# Mutations in a nanobody against a Flavobacterium DUF4907 domain-containing protein

A proline, flanked by a methionine and a glycine in a loop, marks the site addressed here on a DUF4907 domain-containing protein from Flavobacterium. The binder is a 112-residue nanobody. All structures and binding outcomes are computed predictions, and none has been measured in an assay.

Target sequence: MTTKINNYYRCIKLYSTIAVLLLLTSSCNTKQTNAPQSTVYRAGSGFGYSISIKGKLLIKQDFIPGIEGNTAFCDSLDAVKVSNCVIDKIKHKQMPGITQQDLDSLKIKTKC

Starting nanobody: EVQLVESGGGLVQAGGSLRLSCVASGITFDITLLAWYRQPPGNERDWVATILDEIIFEADSVKGRFTVSRDNAKNTLYLQMNSLEPEDTATYYCWDKQNSIWGQGTLVTVSS

Predicted structure:
Amino acid sequence: MTTKINNYYRCIKLYSTIAVLLLLTSSCNTKQTNAPQSTVYRAGSGFGYSISIKGKLLIKQDFIPGIEGNTAFCDSLDAVKVSNCVIDKIKHKQMPGITQQDLDSLKIKTKC
Amino acid sequence: EVQLVESGGGLVQAGGSLRLSCVASGITFDITLLAWYRQPPGNERDWVATILDEIIFEADSVKGRFTVSRDNAKNTLYLQMNSLEPEDTATYYCWDKQNSIWGQGTLVTVSS
Repeated sequence: MTTKINNYYRCIKLYSTIAVLLLLTSSCNTKQTNAPQSTVYRAGSGFGYSISIKGKLLIKQDFIPGIEGNTAFCDSLDAVKVSNCVIDKIKHKQMPGITQQDLDSLKIKTKC
Repeated sequence: EVQLVESGGGLVQAGGSLRLSCVASGITFDITLLAWYRQPPGNERDWVATILDEIIFEADSVKGRFTVSRDNAKNTLYLQMNSLEPEDTATYYCWDKQNSIWGQGTLVTVSS
């Protein structure tokens, strides 16, 4: 419950250990927040996203959700928009799925 | 290969309770999003509840009456159904998002 401010301050503190080979930045404590976190990554010829909570991967989405077929996101911005929509649904206790209406509202490109 | 098998359906009087089980076989330790759906006779499949790791989402029509849980040691998803109404009559399915796998379903009939 009280961890989100602590995560920010911990990241700032690492500032002074500059250009050291940063071995201590791997697996840093930012994974330990209770808030959902998204990561956008390259998936095939396009982009996908993953969502983690407390450092545990809960959703891995390589293709645009809510449509037929296995089409990755055309660009990383669209993956960010959809992943943020899913995070918002999780935070509001709504079903964490994406409908065609959601894609239309977010103006997601479905043909690359 | 992952398979899902539902059980626990049957005939129950209105106001009664049932507990459904969905046993997963194969390598299921990474399954983080599991859901219950139901298909009333002659209708489309409707979402009932989802468990995303330890976060629970419920359809408005079942809030306060149904409880979803999971037992990872037994690879089992549960649906505790209380205060059953005739409108709850349906074939109940479990769904694994990660593997896109449905169970075969278990019939629940609620009589007046």

Numbering is sequential along each chain and follows no antibody scheme. At the start, the nanobody's Thr32, Leu52 and Asp53 meet the target's strand residue Leu58, while its Trp47 and Phe57 lie against the target's loop at Met95 and Pro96, respectively. Each candidate is compared with its parent, the best design up to that point.

## 1. Phe57Met

Versus the parent, Phe57Met is predicted to bind about equally well. In CDR2, the phenylalanine rests against the target's Ile90, Lys93, Gln94 and Pro96. Methionine keeps all but Gln94, and the binder's Ile55 gains contact with target Ile53. A flexible nonpolar chain apparently substitutes for the ring, and the parent is retained.

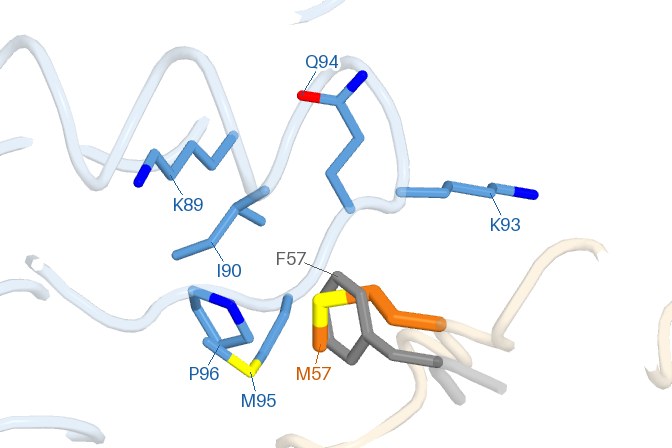
Phe57Met near target Ile90, Lys93, Gln94 and Pro96, with the old side chain in gray, the new one in orange and target residues in blue. Each close-up shows one of several predicted models, with close polar atoms joined by dashes; the discussion ignores those that don't recur across predictions.

## 2. Leu52Val

The Leu52Val candidate is modelled as binding far more weakly than the parent. This CDR2 leucine sits against a hydrophobic patch formed by the target's Leu58, Ile59 and Ile90. With valine, no reliable complex emerges, so new contacts cannot be assigned. The shorter side chain may fail to span the patch, and leucine stays.

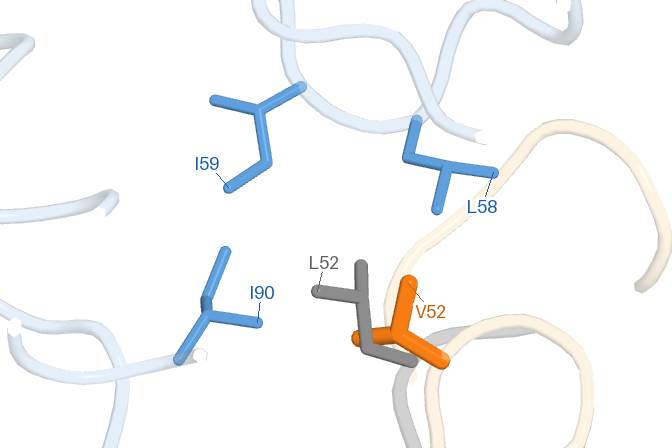
Leu52Val, with the variant superposed on the parent's pose, beside target Leu58, Ile59 and Ile90.

## 3. Lys97Tyr

With Lys97Tyr on the binder, predicted binding rises sharply. The CDR3 lysine hydrogen-bonds to target Gln61, whereas tyrosine lies against target Met95 and Gly97, where the lack of a glycine side chain plausibly leaves room for a ring.

The nanobody also shifts. Its Ile31 now contacts target Leu57 and Leu58 and forms a backbone-to-backbone hydrogen bond with target Lys60, although its Phe57 leaves target Ile90. Both the ring and the repositioning may contribute, and this candidate becomes the parent.

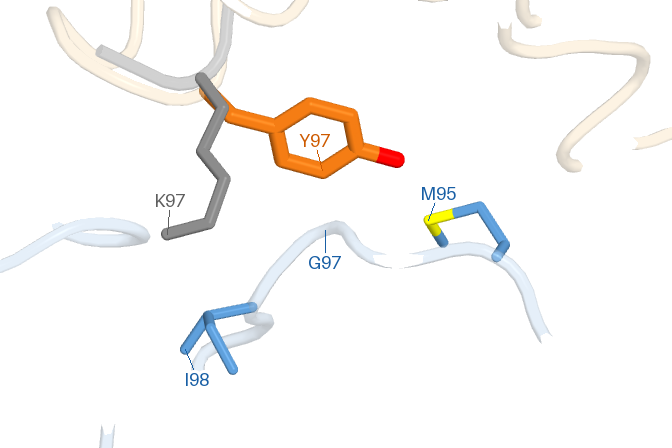
Lys97Tyr, with the old binder superposed on the new pose, beside target Met95, Gly97 and Ile98.

## 4. Phe57Val

Should Phe57Val be adopted, the target is expected to be held far more weakly. Phenylalanine now runs along the target's loop from Lys93 to Pro96, but valine reaches only Lys93 and Gln94. Methionine, tolerated earlier, keeps Pro96, which suggests that this position needs enough length to cover the proline. The mutation is discarded.

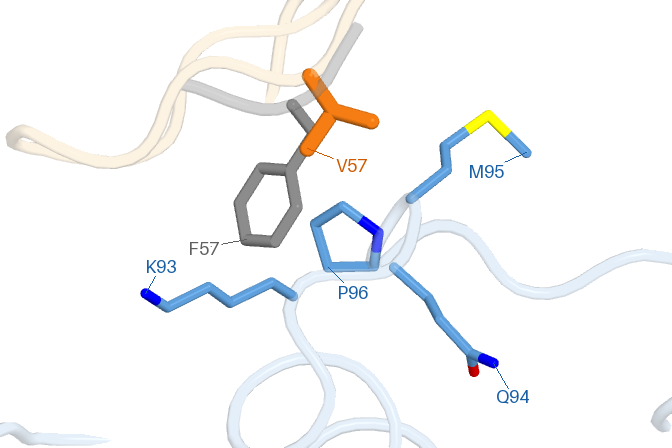
Phe57Val beside target Lys93, Gln94, Met95 and Pro96.

## 5. Asp53Thr

Relative to the parent, Asp53Thr is computed to bind much worse. The CDR2 aspartate forms a salt bridge with target Lys56 and contacts both that residue and Leu58. Neutral threonine keeps only Leu58, and the backbone bond from binder Ile31 to target Lys60 disappears. The charge pair may help hold the nanobody along the strand, and aspartate remains.

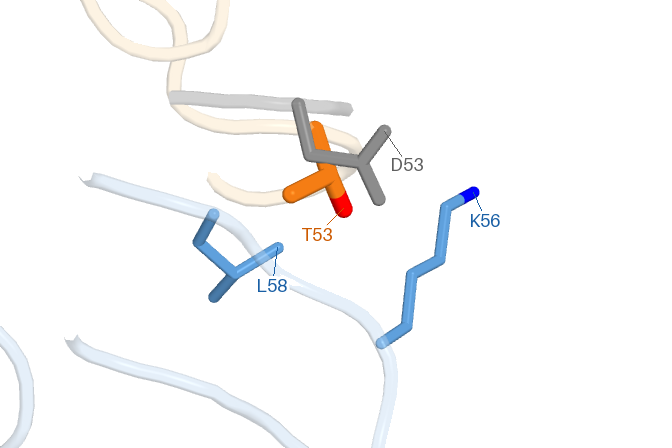
Asp53Thr beside target Lys56 and Leu58.

## 6. Asp53Trp

On evaluation, Asp53Trp has weaker predicted binding than the parent. Tryptophan keeps contact with the target's Lys56 and Leu58 and extends to its Ile53, but cannot form the salt bridge. The added nonpolar surface seems to compensate only in part, so the parent is unchanged.

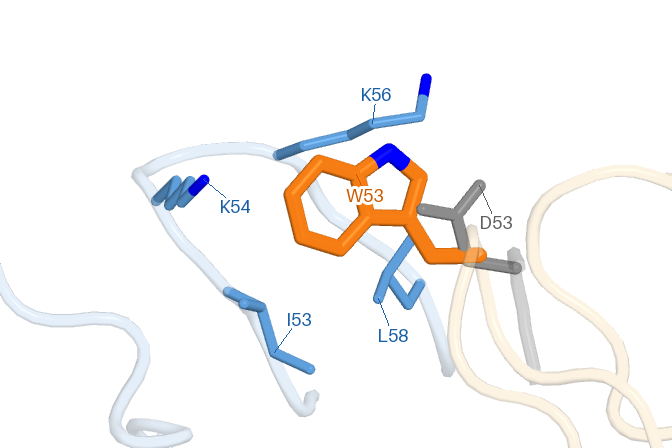
Asp53Trp among target Ile53, Lys54, Lys56 and Leu58.

## 7. Asp53Leu

Asp53Leu on the binder sends predicted binding far below the parent's, and is not kept. Leucine resembles aspartate in shape and still touches target Lys56 and Leu58, yet both the salt bridge and binder Ile31's backbone bond to target Lys60 are lost. Every replacement tried here removes the charge and fares worse, which points to charge as the important property.

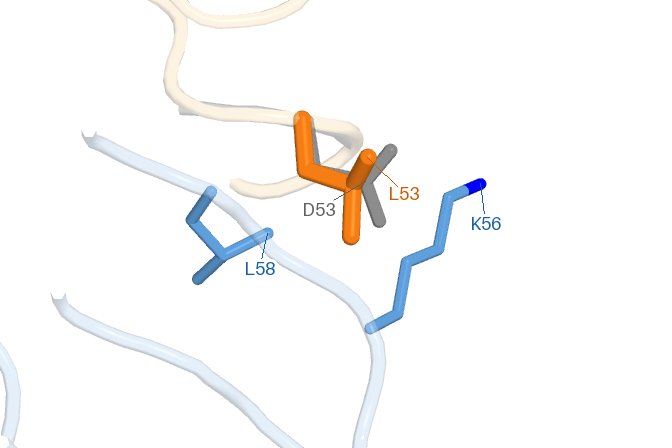
Asp53Leu beside target Lys56 and Leu58.

## 8. Ser100Lys

If Ser100Lys is adopted, the target is predicted to be held more tightly. The CDR3 serine hydrogen-bonds to the target backbone at Gly66 and Ile67. Lysine bonds to the backbone at Ile64, Ile67 and Gly69 and also rests against Ile67, its long reach and charged amine probably suiting the loop's carbonyl oxygens.

Elsewhere, binder Phe57 regains target Ile90, while the backbone of binder Gln98 loses a hydrogen bond to target Gln61. The mutation is carried forward alongside Lys97Tyr.

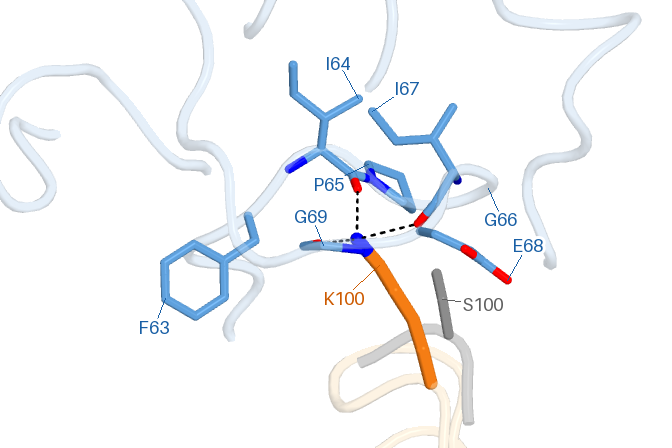
Ser100Lys at the target loop from Phe63 to Gly69.

## 9. Ile55Glu

Against the parent, Ile55Glu is predicted to bind worse. This CDR2 isoleucine only grazes the target's Ile53, Ile90 and Lys93. Glutamate contacts Lys93 and forms a salt bridge with it, but binder Phe57 loses target Ile90. The ion pair may not repay the cost of placing a charge beside hydrophobic residues, and isoleucine is retained.

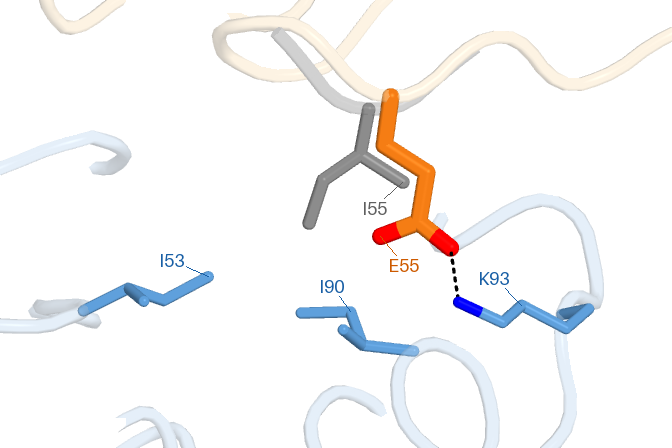
Ile55Glu near target Ile53, Ile90 and Lys93.

## 10. Leu52Ile

The Leu52Ile candidate is modelled as binding about as strongly as the parent. Isoleucine keeps the target's Leu58 and Ile90 and exchanges Ile59 for Pro96. Binder Ile55 settles against target Lys93, while binder Asp53 loses its packing against target Lys56. An aliphatic side chain of leucine's size appears sufficient, but with no clear gain the parent stands.

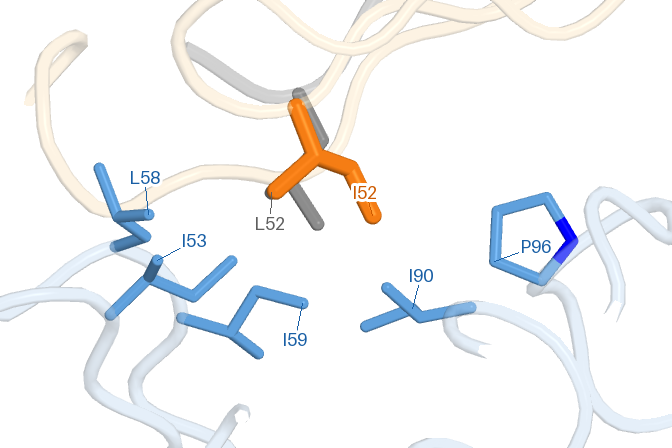
Leu52Ile among target Leu58, Ile59, Ile90 and Pro96.

## 11. Gln98Leu

With Gln98Leu on the binder, computed binding falls. The CDR3 glutamine lies against target Gln61, whereas leucine contacts target Ile59 instead, and binder Ile31 loses its backbone bond to target Lys60. The new hydrophobic contact may come at the expense of alignment with the strand. Glutamine is kept.

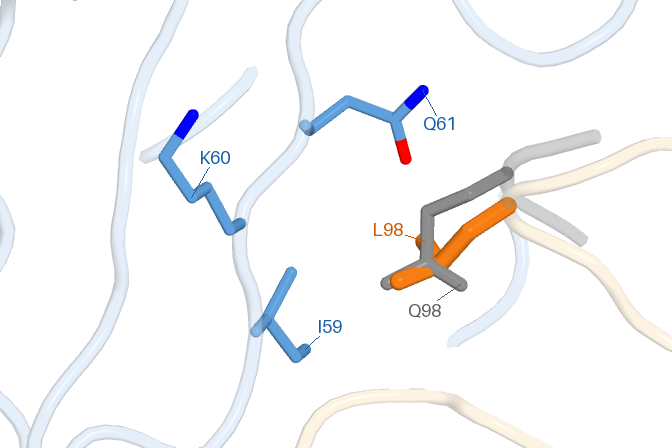
Gln98Leu beside target Ile59, Lys60 and Gln61.

## 12. Phe57Met

Should Phe57Met be adopted in the present parent, the target is expected to be held far more tightly. As before, methionine keeps the target's Ile90, Lys93 and Pro96 and gives up Gln94. Now, however, the binder's framework Trp47 takes up Gln94, and binder Ile55 closes against target Ile90 and Lys93. Binder Asp53 loses its packing against target Lys56.

The flexible side chain may let its neighbors fit more closely. The same mutation is about neutral without Lys97Tyr/Ser100Lys, so its value seems to depend on that background, though which member matters is unresolved. This candidate becomes the parent.

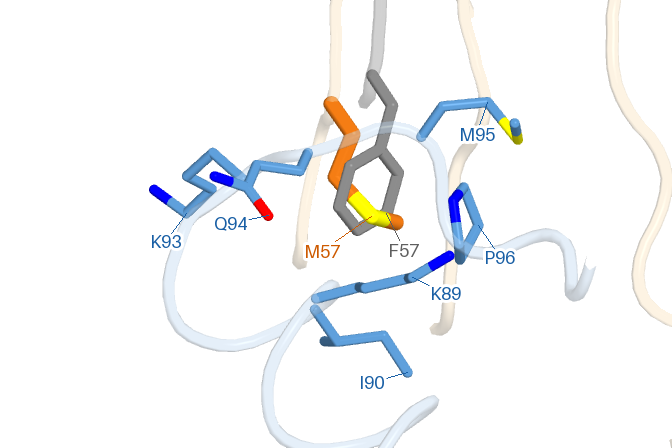
Phe57Met near target Ile90, Lys93, Gln94, Met95 and Pro96.

## 13. Leu33Arg

Compared with the parent, Leu33Arg is predicted to bind far worse. The CDR1 leucine bridges the target's Ile59 and Pro96, whereas arginine contacts Leu58 in a shifted pose. Binder Leu52 picks up target Pro96, but binder Ile31 loses target Leu57 and Lys60, including the backbone bond. A long, charged side chain probably fits poorly in this nonpolar space, and leucine stays.

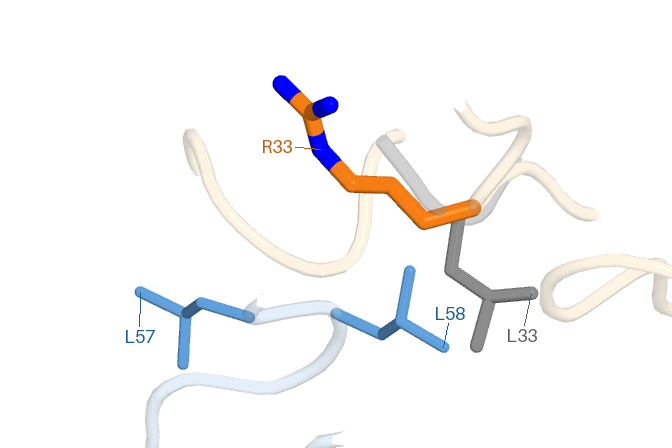
Leu33Arg, with the old binder superposed on the new pose, beside target Leu57 and Leu58.

## 14. Leu52Tyr

On evaluation, Leu52Tyr has far weaker predicted binding than the parent. Where leucine fits against the target's Leu58, Ile59 and Ile90, tyrosine yields no dependable placement of the nanobody. Its rigid ring may be too bulky for the patch, although there are no trustworthy contacts to confirm this. The mutation is dropped.

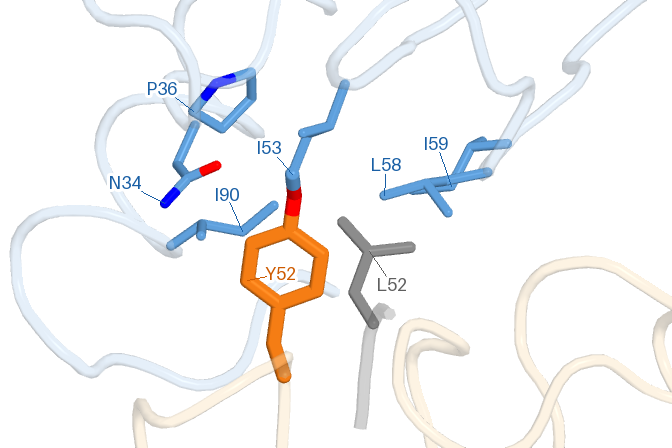
Leu52Tyr near target Ile53, Leu58, Ile59 and Ile90.

## 15. Tyr97Phe

Tyr97Phe on the binder leaves predicted binding essentially flat. Both rings lie against the target's Met95, Pro96 and Gly97. The hydroxyl therefore seems dispensable, with the aromatic surface supplying the useful contact. Tyrosine remains in the parent.

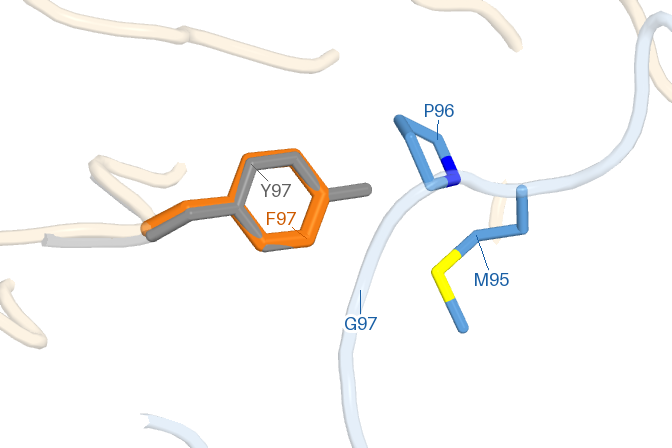
Tyr97Phe beside target Met95, Pro96 and Gly97.

## 16. Ile55Leu

If Ile55Leu is adopted, the target is modelled as being held more weakly. Isoleucine now sits against the target's Ile90 and Lys93, while leucine makes only marginal contact with its Ile53 and Ile90. Since these side chains are isomers, branching close to the backbone probably matters in addition to hydrophobicity. The parent is retained.

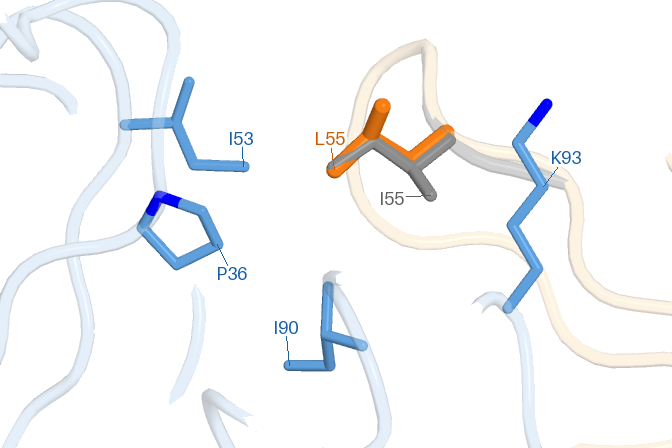
Ile55Leu near target Ile53, Ile90 and Lys93.

## 17. Ile31Val

Versus the parent, Ile31Val is computed to bind about equally well. The CDR1 isoleucine contacts the target's Leu57 and Lys60. Valine keeps these, adds Leu58 and Ile59, and preserves the backbone bond to Lys60. The broader contact brings no evident benefit, perhaps because the backbone pairing matters more, and isoleucine stays.

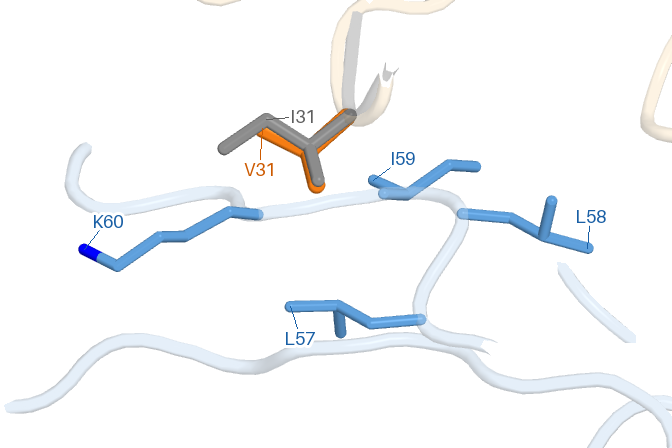
Ile31Val along target Leu57, Leu58, Ile59 and Lys60.

## 18. Leu52Ala

The Leu52Ala candidate is predicted to bind far more weakly than the parent. Leucine covers the target's Leu58, Ile59 and Ile90, but alanine merely brushes its Ile53 and Leu58, and binder Tyr97 loses target Met95. Binder Asp53 gains target Ile53, and binder Asp53 and Glu54 form salt bridges with target Lys54. These apparently cannot replace the hydrophobic packing, and the mutation is not kept.

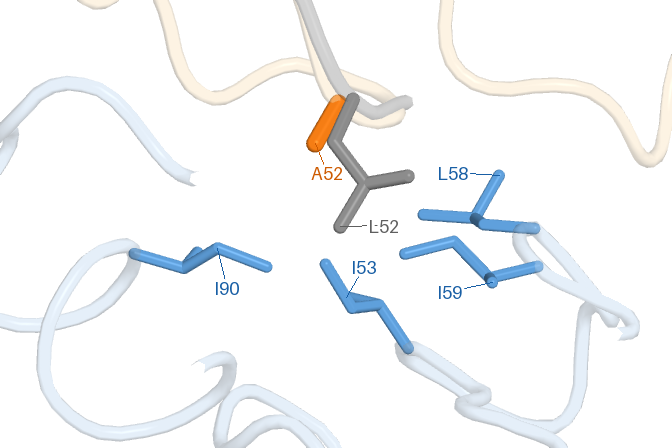
Leu52Ala near target Ile53, Leu58, Ile59 and Ile90.

## Final design

The best design is candidate 12, which carries Phe57Met/Lys97Tyr/Ser100Lys. It is predicted to bind far better than the starting nanobody, and its interface is modelled with confidence.

Final nanobody: EVQLVESGGGLVQAGGSLRLSCVASGITFDITLLAWYRQPPGNERDWVATILDEIIMEADSVKGRFTVSRDNAKNTLYLQMNSLEPEDTATYYCWDYQNKIWGQGTLVTVSS

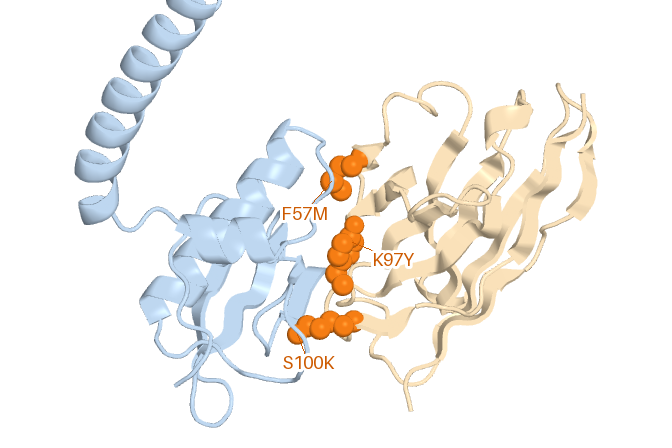
The whole final complex, with the target in pale blue, the binder in pale orange and the side chains that differ from the start as orange spheres.

## What the target wants from a binder

The predictions favor close nonpolar packing over the target's Leu58, Ile59, Ile90 and Met95 to Gly97. On the binder, this means leucine or isoleucine at 52, leucine at 33, isoleucine at 55 and an aromatic ring at 97. Position 57 needs to reach target Pro96, and methionine is preferred once Tyr97 and Lys100 are present.

The favored polar anchors are binder Asp53 against target Lys56, and binder Lys100 against the backbone of the target's Ile64 to Gly69 loop. Binder position 31, as isoleucine or valine, should keep its backbone bond to target Lys60, and binder Gln98 is best left beside target Gln61.

The predictions disfavor smaller side chains or tyrosine at binder position 52, loss of the charge at 53, valine at 57, arginine at 33, glutamate at 55, and leucine at 55 or 98. In these models, a new salt bridge does not make up for lost packing on the target's hydrophobic patch.